The target was a HIT domain-containing protein from Methanomicrobiales, possibly one domain of a longer chain, and the binder was a nanobody of 114 residues.

Target sequence: MLLANDLAYARFDLYPVSPGHLLLIPFRHVASFFEATEAEQAALLSLVHDARRLLDERYAPDGYNIGVNIGAAAGQSVMHLHVHVIPRYVGDMEDPKGGVRGVIPGRRGY

Starting nanobody: QVQLQESGGGLVQAGGSLRLSCAASGSTSGIFAMGWYRQAPGKQREFVAISWDGGTHYAGSVKGRFTISRDNAKNTVYLQMNSLEPEDTAVYYCNVEVEENEYWGQGTQVTVSA

The site comprised the target's strand residue Phe12 and the loop from Asp13 to Pro19, a helix end bearing Arg58 and Tyr59, the adjoining stretch from Ala60 to Asp62, and a loop carrying Tyr89, Gly91 and Asp92. The nanobody met it with all three CDRs and its framework residues Tyr37 and Phe47. Numbering is sequential along each chain and follows no antibody scheme.

Every structure and outcome here was computed, and none was measured. Each trial edited the best nanobody so far, called the reference, and was compared with it.

Trial 1 made N95F and E100Y in CDR3, where Asn95 grazed the target's Arg58 and Glu100 grazed its Arg11 and Leu14. The variant ranked far lower and could not be placed reliably on the target. Such light contacts did not explain the loss, though either new ring may have crowded its surroundings.

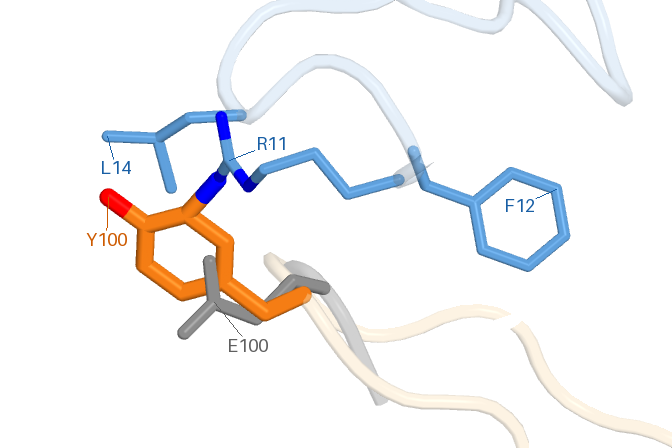
E100Y near the target's Arg11, Phe12 and Leu14, with the old side chain gray, the new one orange and target residues blue. Here and below, any dashes link polar atoms that lie close in one sampled model; a bond that most other predictions lack is treated as absent in the text.

Trial 2 made W52F in CDR2, where the tryptophan lay against the target's Pro19 and Tyr89. Predicted binding was much weaker, and the pose became uncertain. Phenylalanine is still aromatic, so the greater breadth of the indole probably mattered.

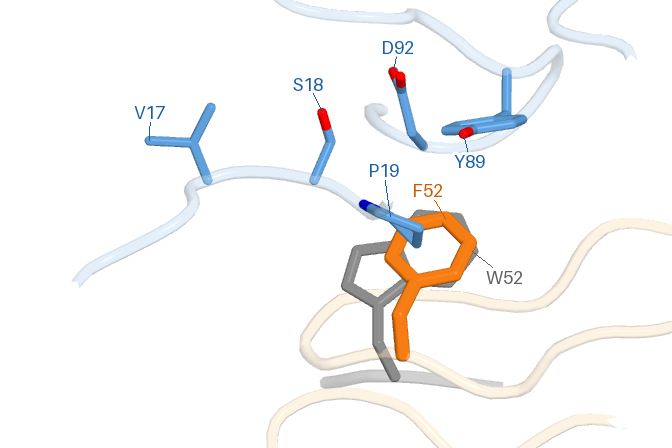
W52F laid onto the earlier pose, near the target's Ser18, Pro19, Tyr89 and Asp92.

Trial 3 made G54K at a CDR2 glycine that brushed the target's Gly91 and Asp92. This ranked higher and became the reference. The lysine touched those residues just as lightly, while the binder's Glu100 gained contact with the target's Phe12. A positive charge near Asp92 may have helped, although no salt bridge appeared.

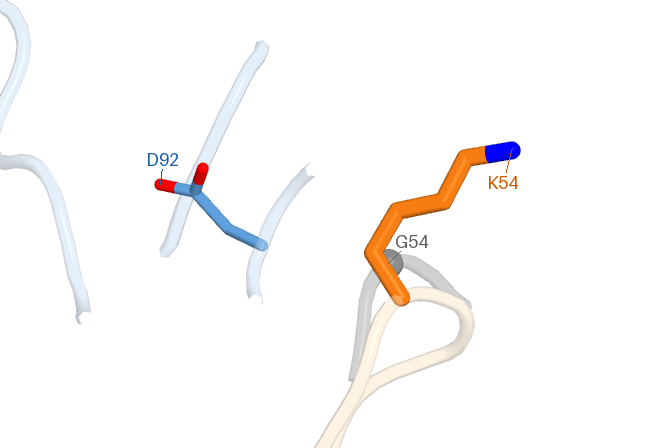
G54K beside the target's Asp92.

Trial 4 combined E97P and E102K in CDR3. Glu97 had rested against the target's Tyr59 and hydrogen-bonded to it, and Glu102 had formed a salt bridge with the target's Arg58. The pair was predicted to destabilize the complex severely, leaving no dependable pose. Lysine could have repelled the arginine, and proline could have distorted the loop.

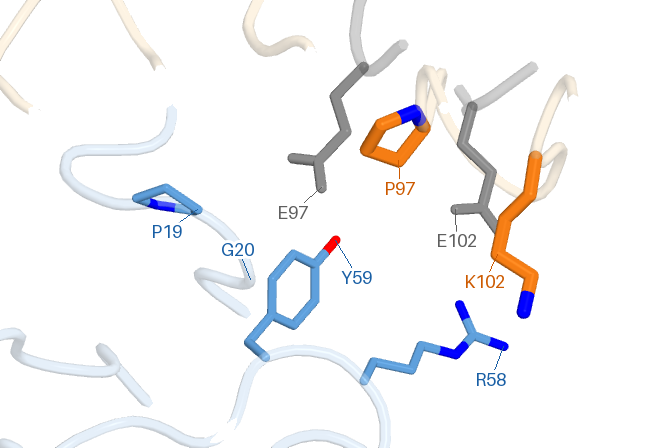
E97P and E102K near the target's Pro19, Arg58 and Tyr59.

Trial 5 paired G30D, at a CDR1 position without lasting target contact, with H57Y in CDR2. His57 had hydrogen-bonded to the backbone of the target's Tyr59 and Ala60 and leaned on its Tyr89. The design ranked far lower, with its placement unresolved. Tyrosine may have been too long to preserve those bonds, though losing the flexible glycine could also have hurt.

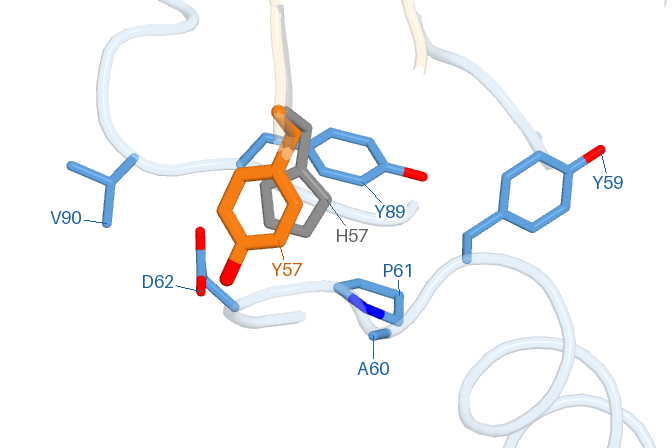
H57Y laid onto the earlier pose, near the target's Tyr59, Ala60, Asp62 and Tyr89.

Trial 6 introduced A33L in CDR1 and E99Q in CDR3. Ala33 had only just reached the target's Pro19, and Glu99 had lain against its Leu14. Predicted binding was stronger, and both edits were kept. Leu33 nestled against Pro19 and Tyr59, while Gln99 only skimmed Leu14. Nearby packing shifted, with the binder's Trp52 trading the target's Tyr89 for Ser18. Leucine plausibly filled a nonpolar gap, but its effect could not be separated from the removal of a charge.

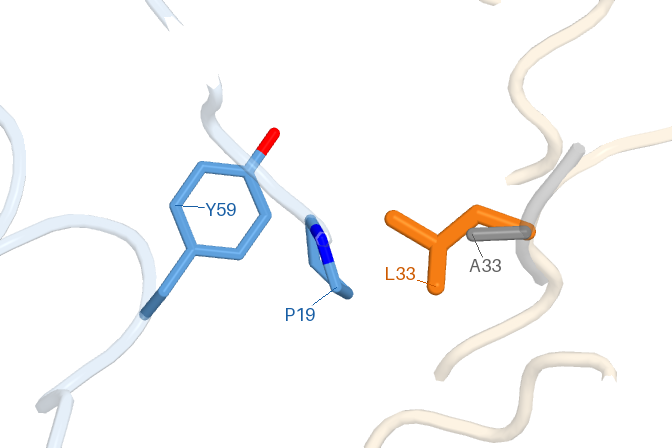
A33L beside the target's Pro19 and Tyr59.

Trial 7 made L33Q and, in CDR2, I50V. Both old side chains touched the target's Pro19, with Leu33 also meeting Tyr59 and Ile50 meeting Tyr89. The result ranked lower. Gln33 stayed against Pro19 and hydrogen-bonded to Tyr59, but Val50 reached only Pro19, and the binder's Trp52 exchanged Ser18 and Asp92 for Tyr89. The binder's Glu100 also gained a salt bridge with the target's Arg11. The new polar contacts apparently did not repay the lost nonpolar packing.

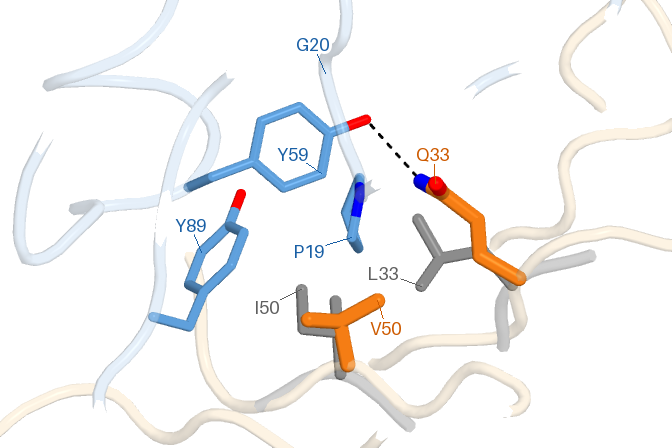
L33Q and I50V near the target's Pro19, Tyr59 and Tyr89.

Trial 8 joined F32L in CDR1 with K54P. Phe32 had covered the target's Pro16, Ser18 and Pro19, whereas Lys54 had sat loosely by Gly91 and Asp92. Predicted binding fell sharply, and no trustworthy arrangement emerged. Leucine lacks the flat face that suits proline rings, and the new proline may have strained CDR2.

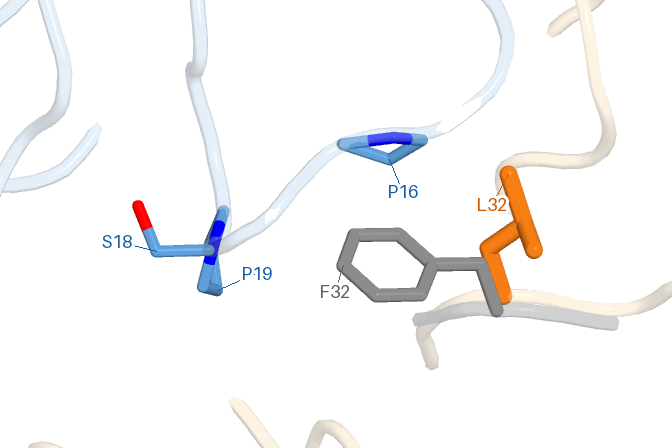
F32L laid onto the earlier pose, near the target's Pro16, Ser18 and Pro19.

Trial 9 made E100F, replacing a glutamate that lay against the target's Leu14. The ranking was essentially unchanged, and the reference stayed. Phenylalanine made the same contact, suggesting that this position needed no charge and could accommodate a ring.

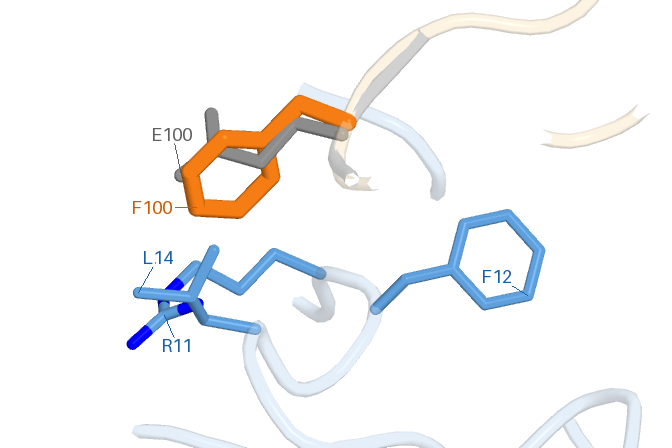
E100F near the target's Arg11, Phe12 and Leu14.

Trial 10 made N95W and E97D. In the reference, Asn95 hydrogen-bonded to the target's Arg58, while Glu97 formed a salt bridge with it and hydrogen-bonded to Tyr59. The variant ranked far lower and had no reliable pose. The shorter acid may have fallen short of its partners, or tryptophan may have crowded Arg58, as phenylalanine might have in trial 1.

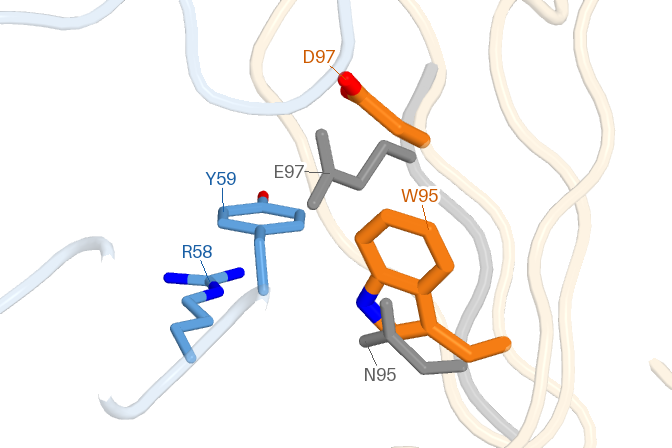
N95W and E97D near the target's Arg58 and Tyr59.

Trial 11 combined H57Q with E100A. His57 still bonded to the target backbone at Tyr59 and Ala60 and touched Tyr89, and Glu100 still met Leu14. These edits were predicted to stabilize the complex and were carried forward. Gln57 kept the Ala60 bond and Tyr89 contact but exchanged the Tyr59 bond for one to Asp62, and Ala100 retained Leu14. The binder's Lys54 settled against the target's Asp92, while Asn95 lost its bond to Arg58. The flexible amide may have suited this polar patch, though neither edit was tested alone.

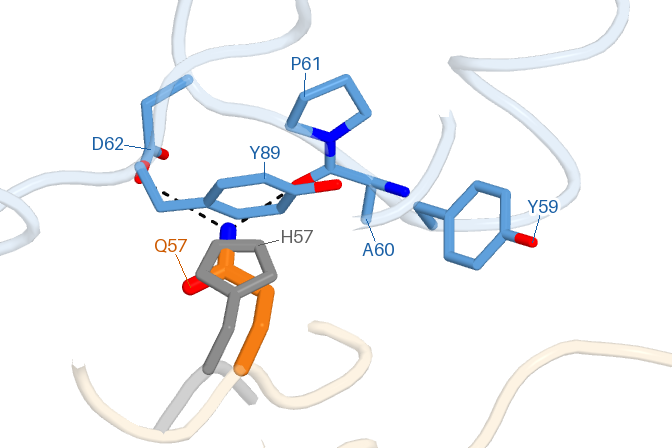
H57Q near the target's Tyr59, Ala60, Asp62 and Tyr89.

Trial 12 made F32V and E102S, replacing the ring over the target's Pro16, Ser18 and Pro19 and the acid paired with its Arg58. Predicted binding was much weaker. Val32 reached only Pro16, Ser102 offered Arg58 a hydrogen bond in place of the salt bridge, and the binder's Ala100 lost the target's Leu14. Both reduced coverage and the lost charge pairing probably contributed.

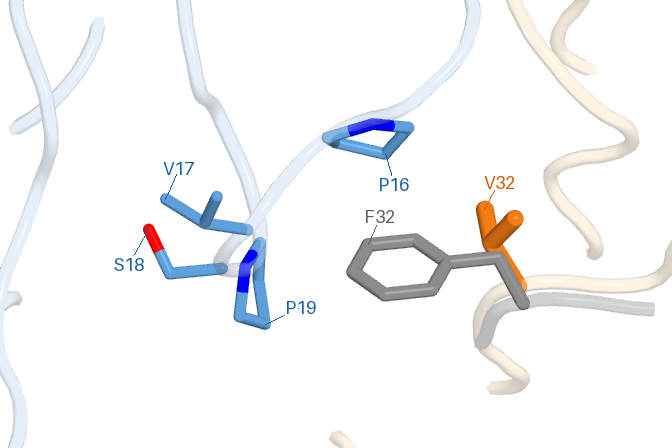
F32V near the target's Pro16, Ser18 and Pro19.

Trial 13 introduced L33R and E97R. Leu33 rested on the target's Pro19, and Glu97 by now only brushed Tyr59. This ranked far lower, with the docking left uncertain. Long cationic side chains were probably a poor match for a largely nonpolar patch next to the target's Arg58.

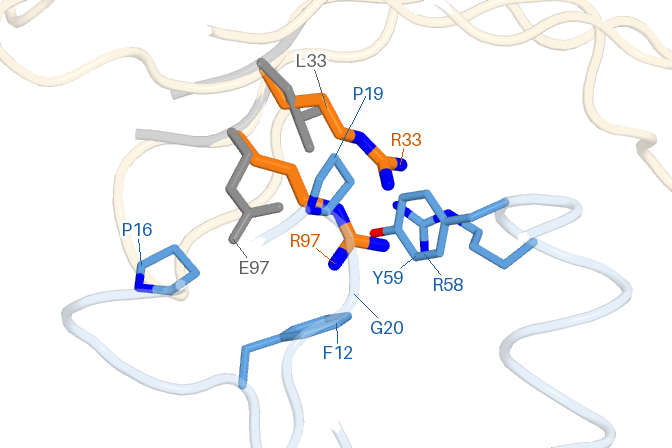
L33R and E97R laid onto the earlier pose, near the target's Phe12, Pro19, Arg58 and Tyr59.

Trial 14 paired F32Q with I50L. Phe32 spanned the target's Pro16, Ser18 and Pro19, and Ile50 touched Pro19 and Tyr59. The changes were predicted to destabilize the complex greatly. Leu50 preserved its predecessor's contacts, while Gln32 held only Pro16. That pointed to the missing ring as the likelier cause, without isolating it.

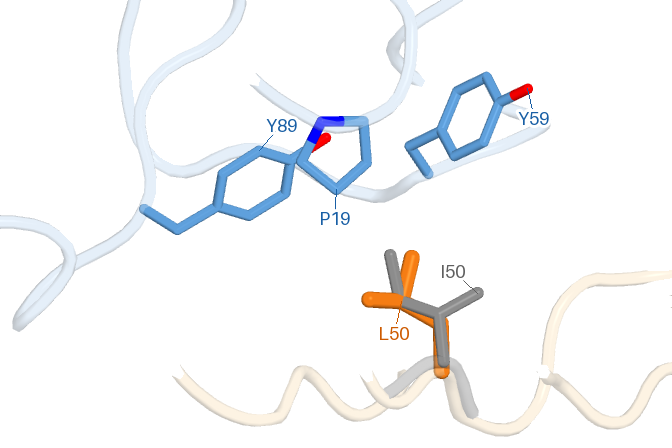
I50L near the target's Pro19, Tyr59 and Tyr89.

Trial 15 made W52I, at a tryptophan then lying against the target's Ser18, Pro19 and Asp92. The design ranked far lower and could not be positioned with confidence. Together with W52F, this suggested that neither a smaller ring nor a branched hydrophobe could replace the indole.

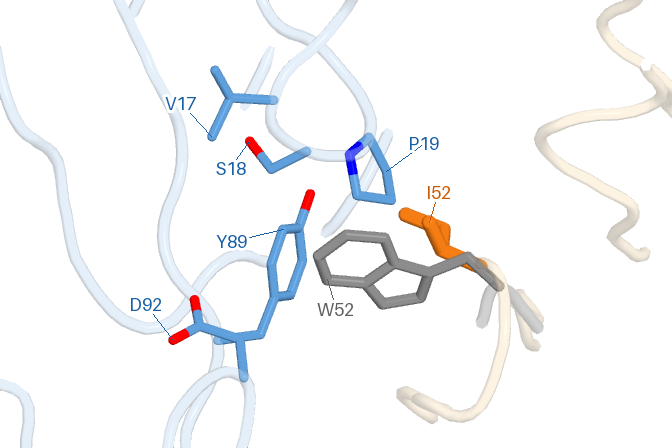
W52I laid onto the earlier pose, near the target's Ser18, Pro19, Tyr89 and Asp92.

Trial 16 made E97M, where the glutamate had only a glancing contact with the target's Tyr59. Predicted binding was stronger, making this the new reference. Met97 lay against the target's Phe12, and the binder's Ile50 gained contact with Tyr89. A flexible nonpolar chain probably served better than an acid that had lost its polar partners.

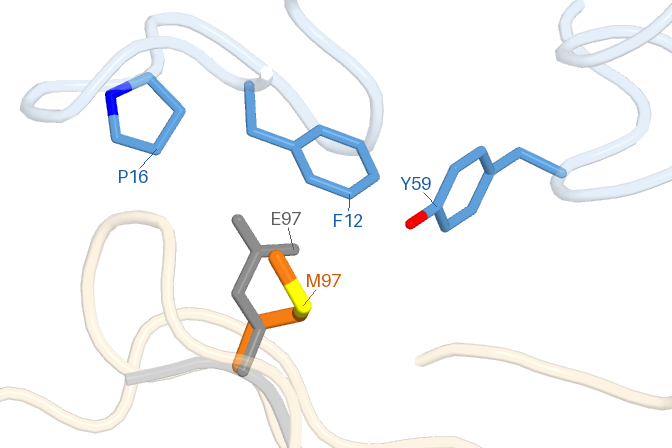
E97M near the target's Phe12, Pro16 and Tyr59.

Trial 17 made Q57Y and A100Y. Gln57 hydrogen-bonded to the target's Ala60 backbone and Asp62 and touched Tyr89, while Ala100 met Phe12 and Leu14. The variant ranked far lower, without a credible pose. Each tyrosine had appeared in an earlier losing pair. Since position 100 had tolerated phenylalanine, disrupted bonding at 57 seemed the likelier cause.

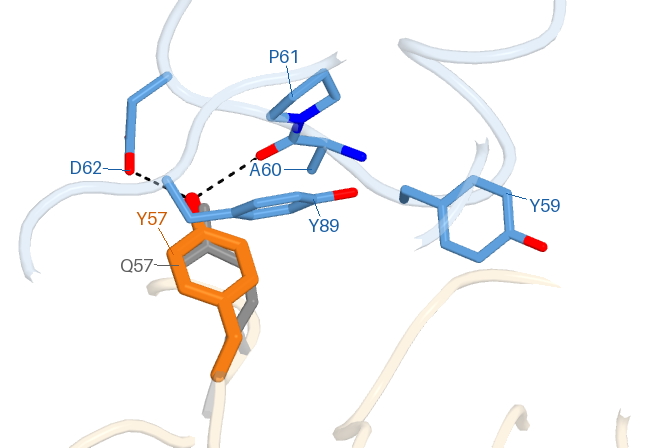
Q57Y near the target's Tyr59, Ala60, Asp62 and Tyr89.

Trial 18 combined A100I, at the contact with the target's Phe12 and Leu14, with E102L, at the salt bridge to its Arg58. Predicted binding dropped steeply, and the pose was unresolved. Leucine cannot pair with arginine's charge, a likely cost, though the branched isoleucine may also have fitted poorly.

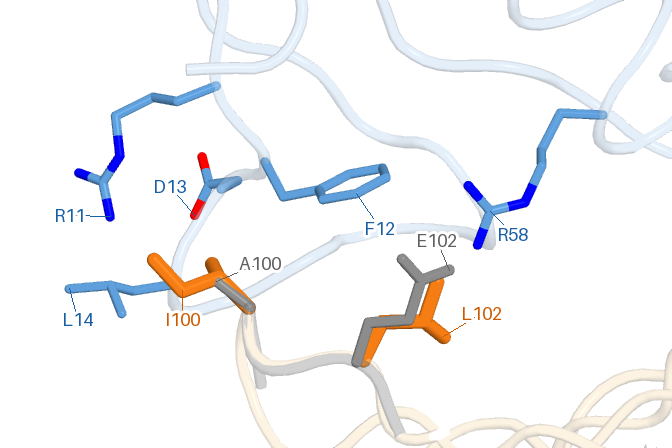
A100I and E102L laid onto the earlier pose, near the target's Phe12, Leu14 and Arg58.

The best design came from trial 16 and carried A33L, G54K, H57Q, E97M, E99Q and E100A. It ranked far higher than the start, and its interface was predicted with confidence.

Final nanobody: QVQLQESGGGLVQAGGSLRLSCAASGSTSGIFLMGWYRQAPGKQREFVAISWDKGTQYAGSVKGRFTISRDNAKNTVYLQMNSLEPEDTAVYYCNVMVQANEYWGQGTQVTVSA

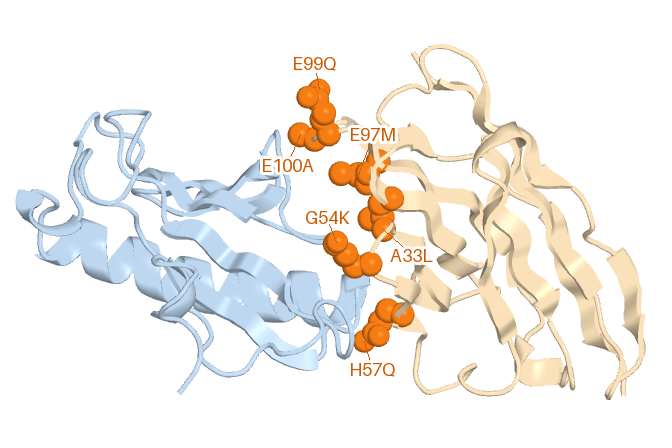
The final complex, with the target pale blue, the binder pale orange and side chains that differ from the start as orange spheres.

The predictions favored broad nonpolar coverage of the target's Pro16, Pro19 and Tyr59, supplied by the binder's Phe32, Leu33, Ile50 and Trp52. Tryptophan at 52 had the most direct support, since both single replacements ranked far lower. Methionine at binder position 97 was favored against the target's Phe12, and lysine at 54 near its Asp92. With evidence only from paired edits, the predictions also favored an acid at 102 for the target's Arg58 and glutamine at 57 for its Ala60 backbone and Asp62. The binder's Tyr37 and Phe47 lay against the helix end but were never varied, while position 100 accepted alanine, glutamate or phenylalanine.

The changes to avoid, by these predictions, were smaller side chains at binder positions 32 and 52, loss of the acid at 102, aromatics at 95, tyrosine at 57 or 100, prolines at 54 or 97, and arginines at 33 and 97. Apart from position 52, each of those warnings rested on edits made in pairs.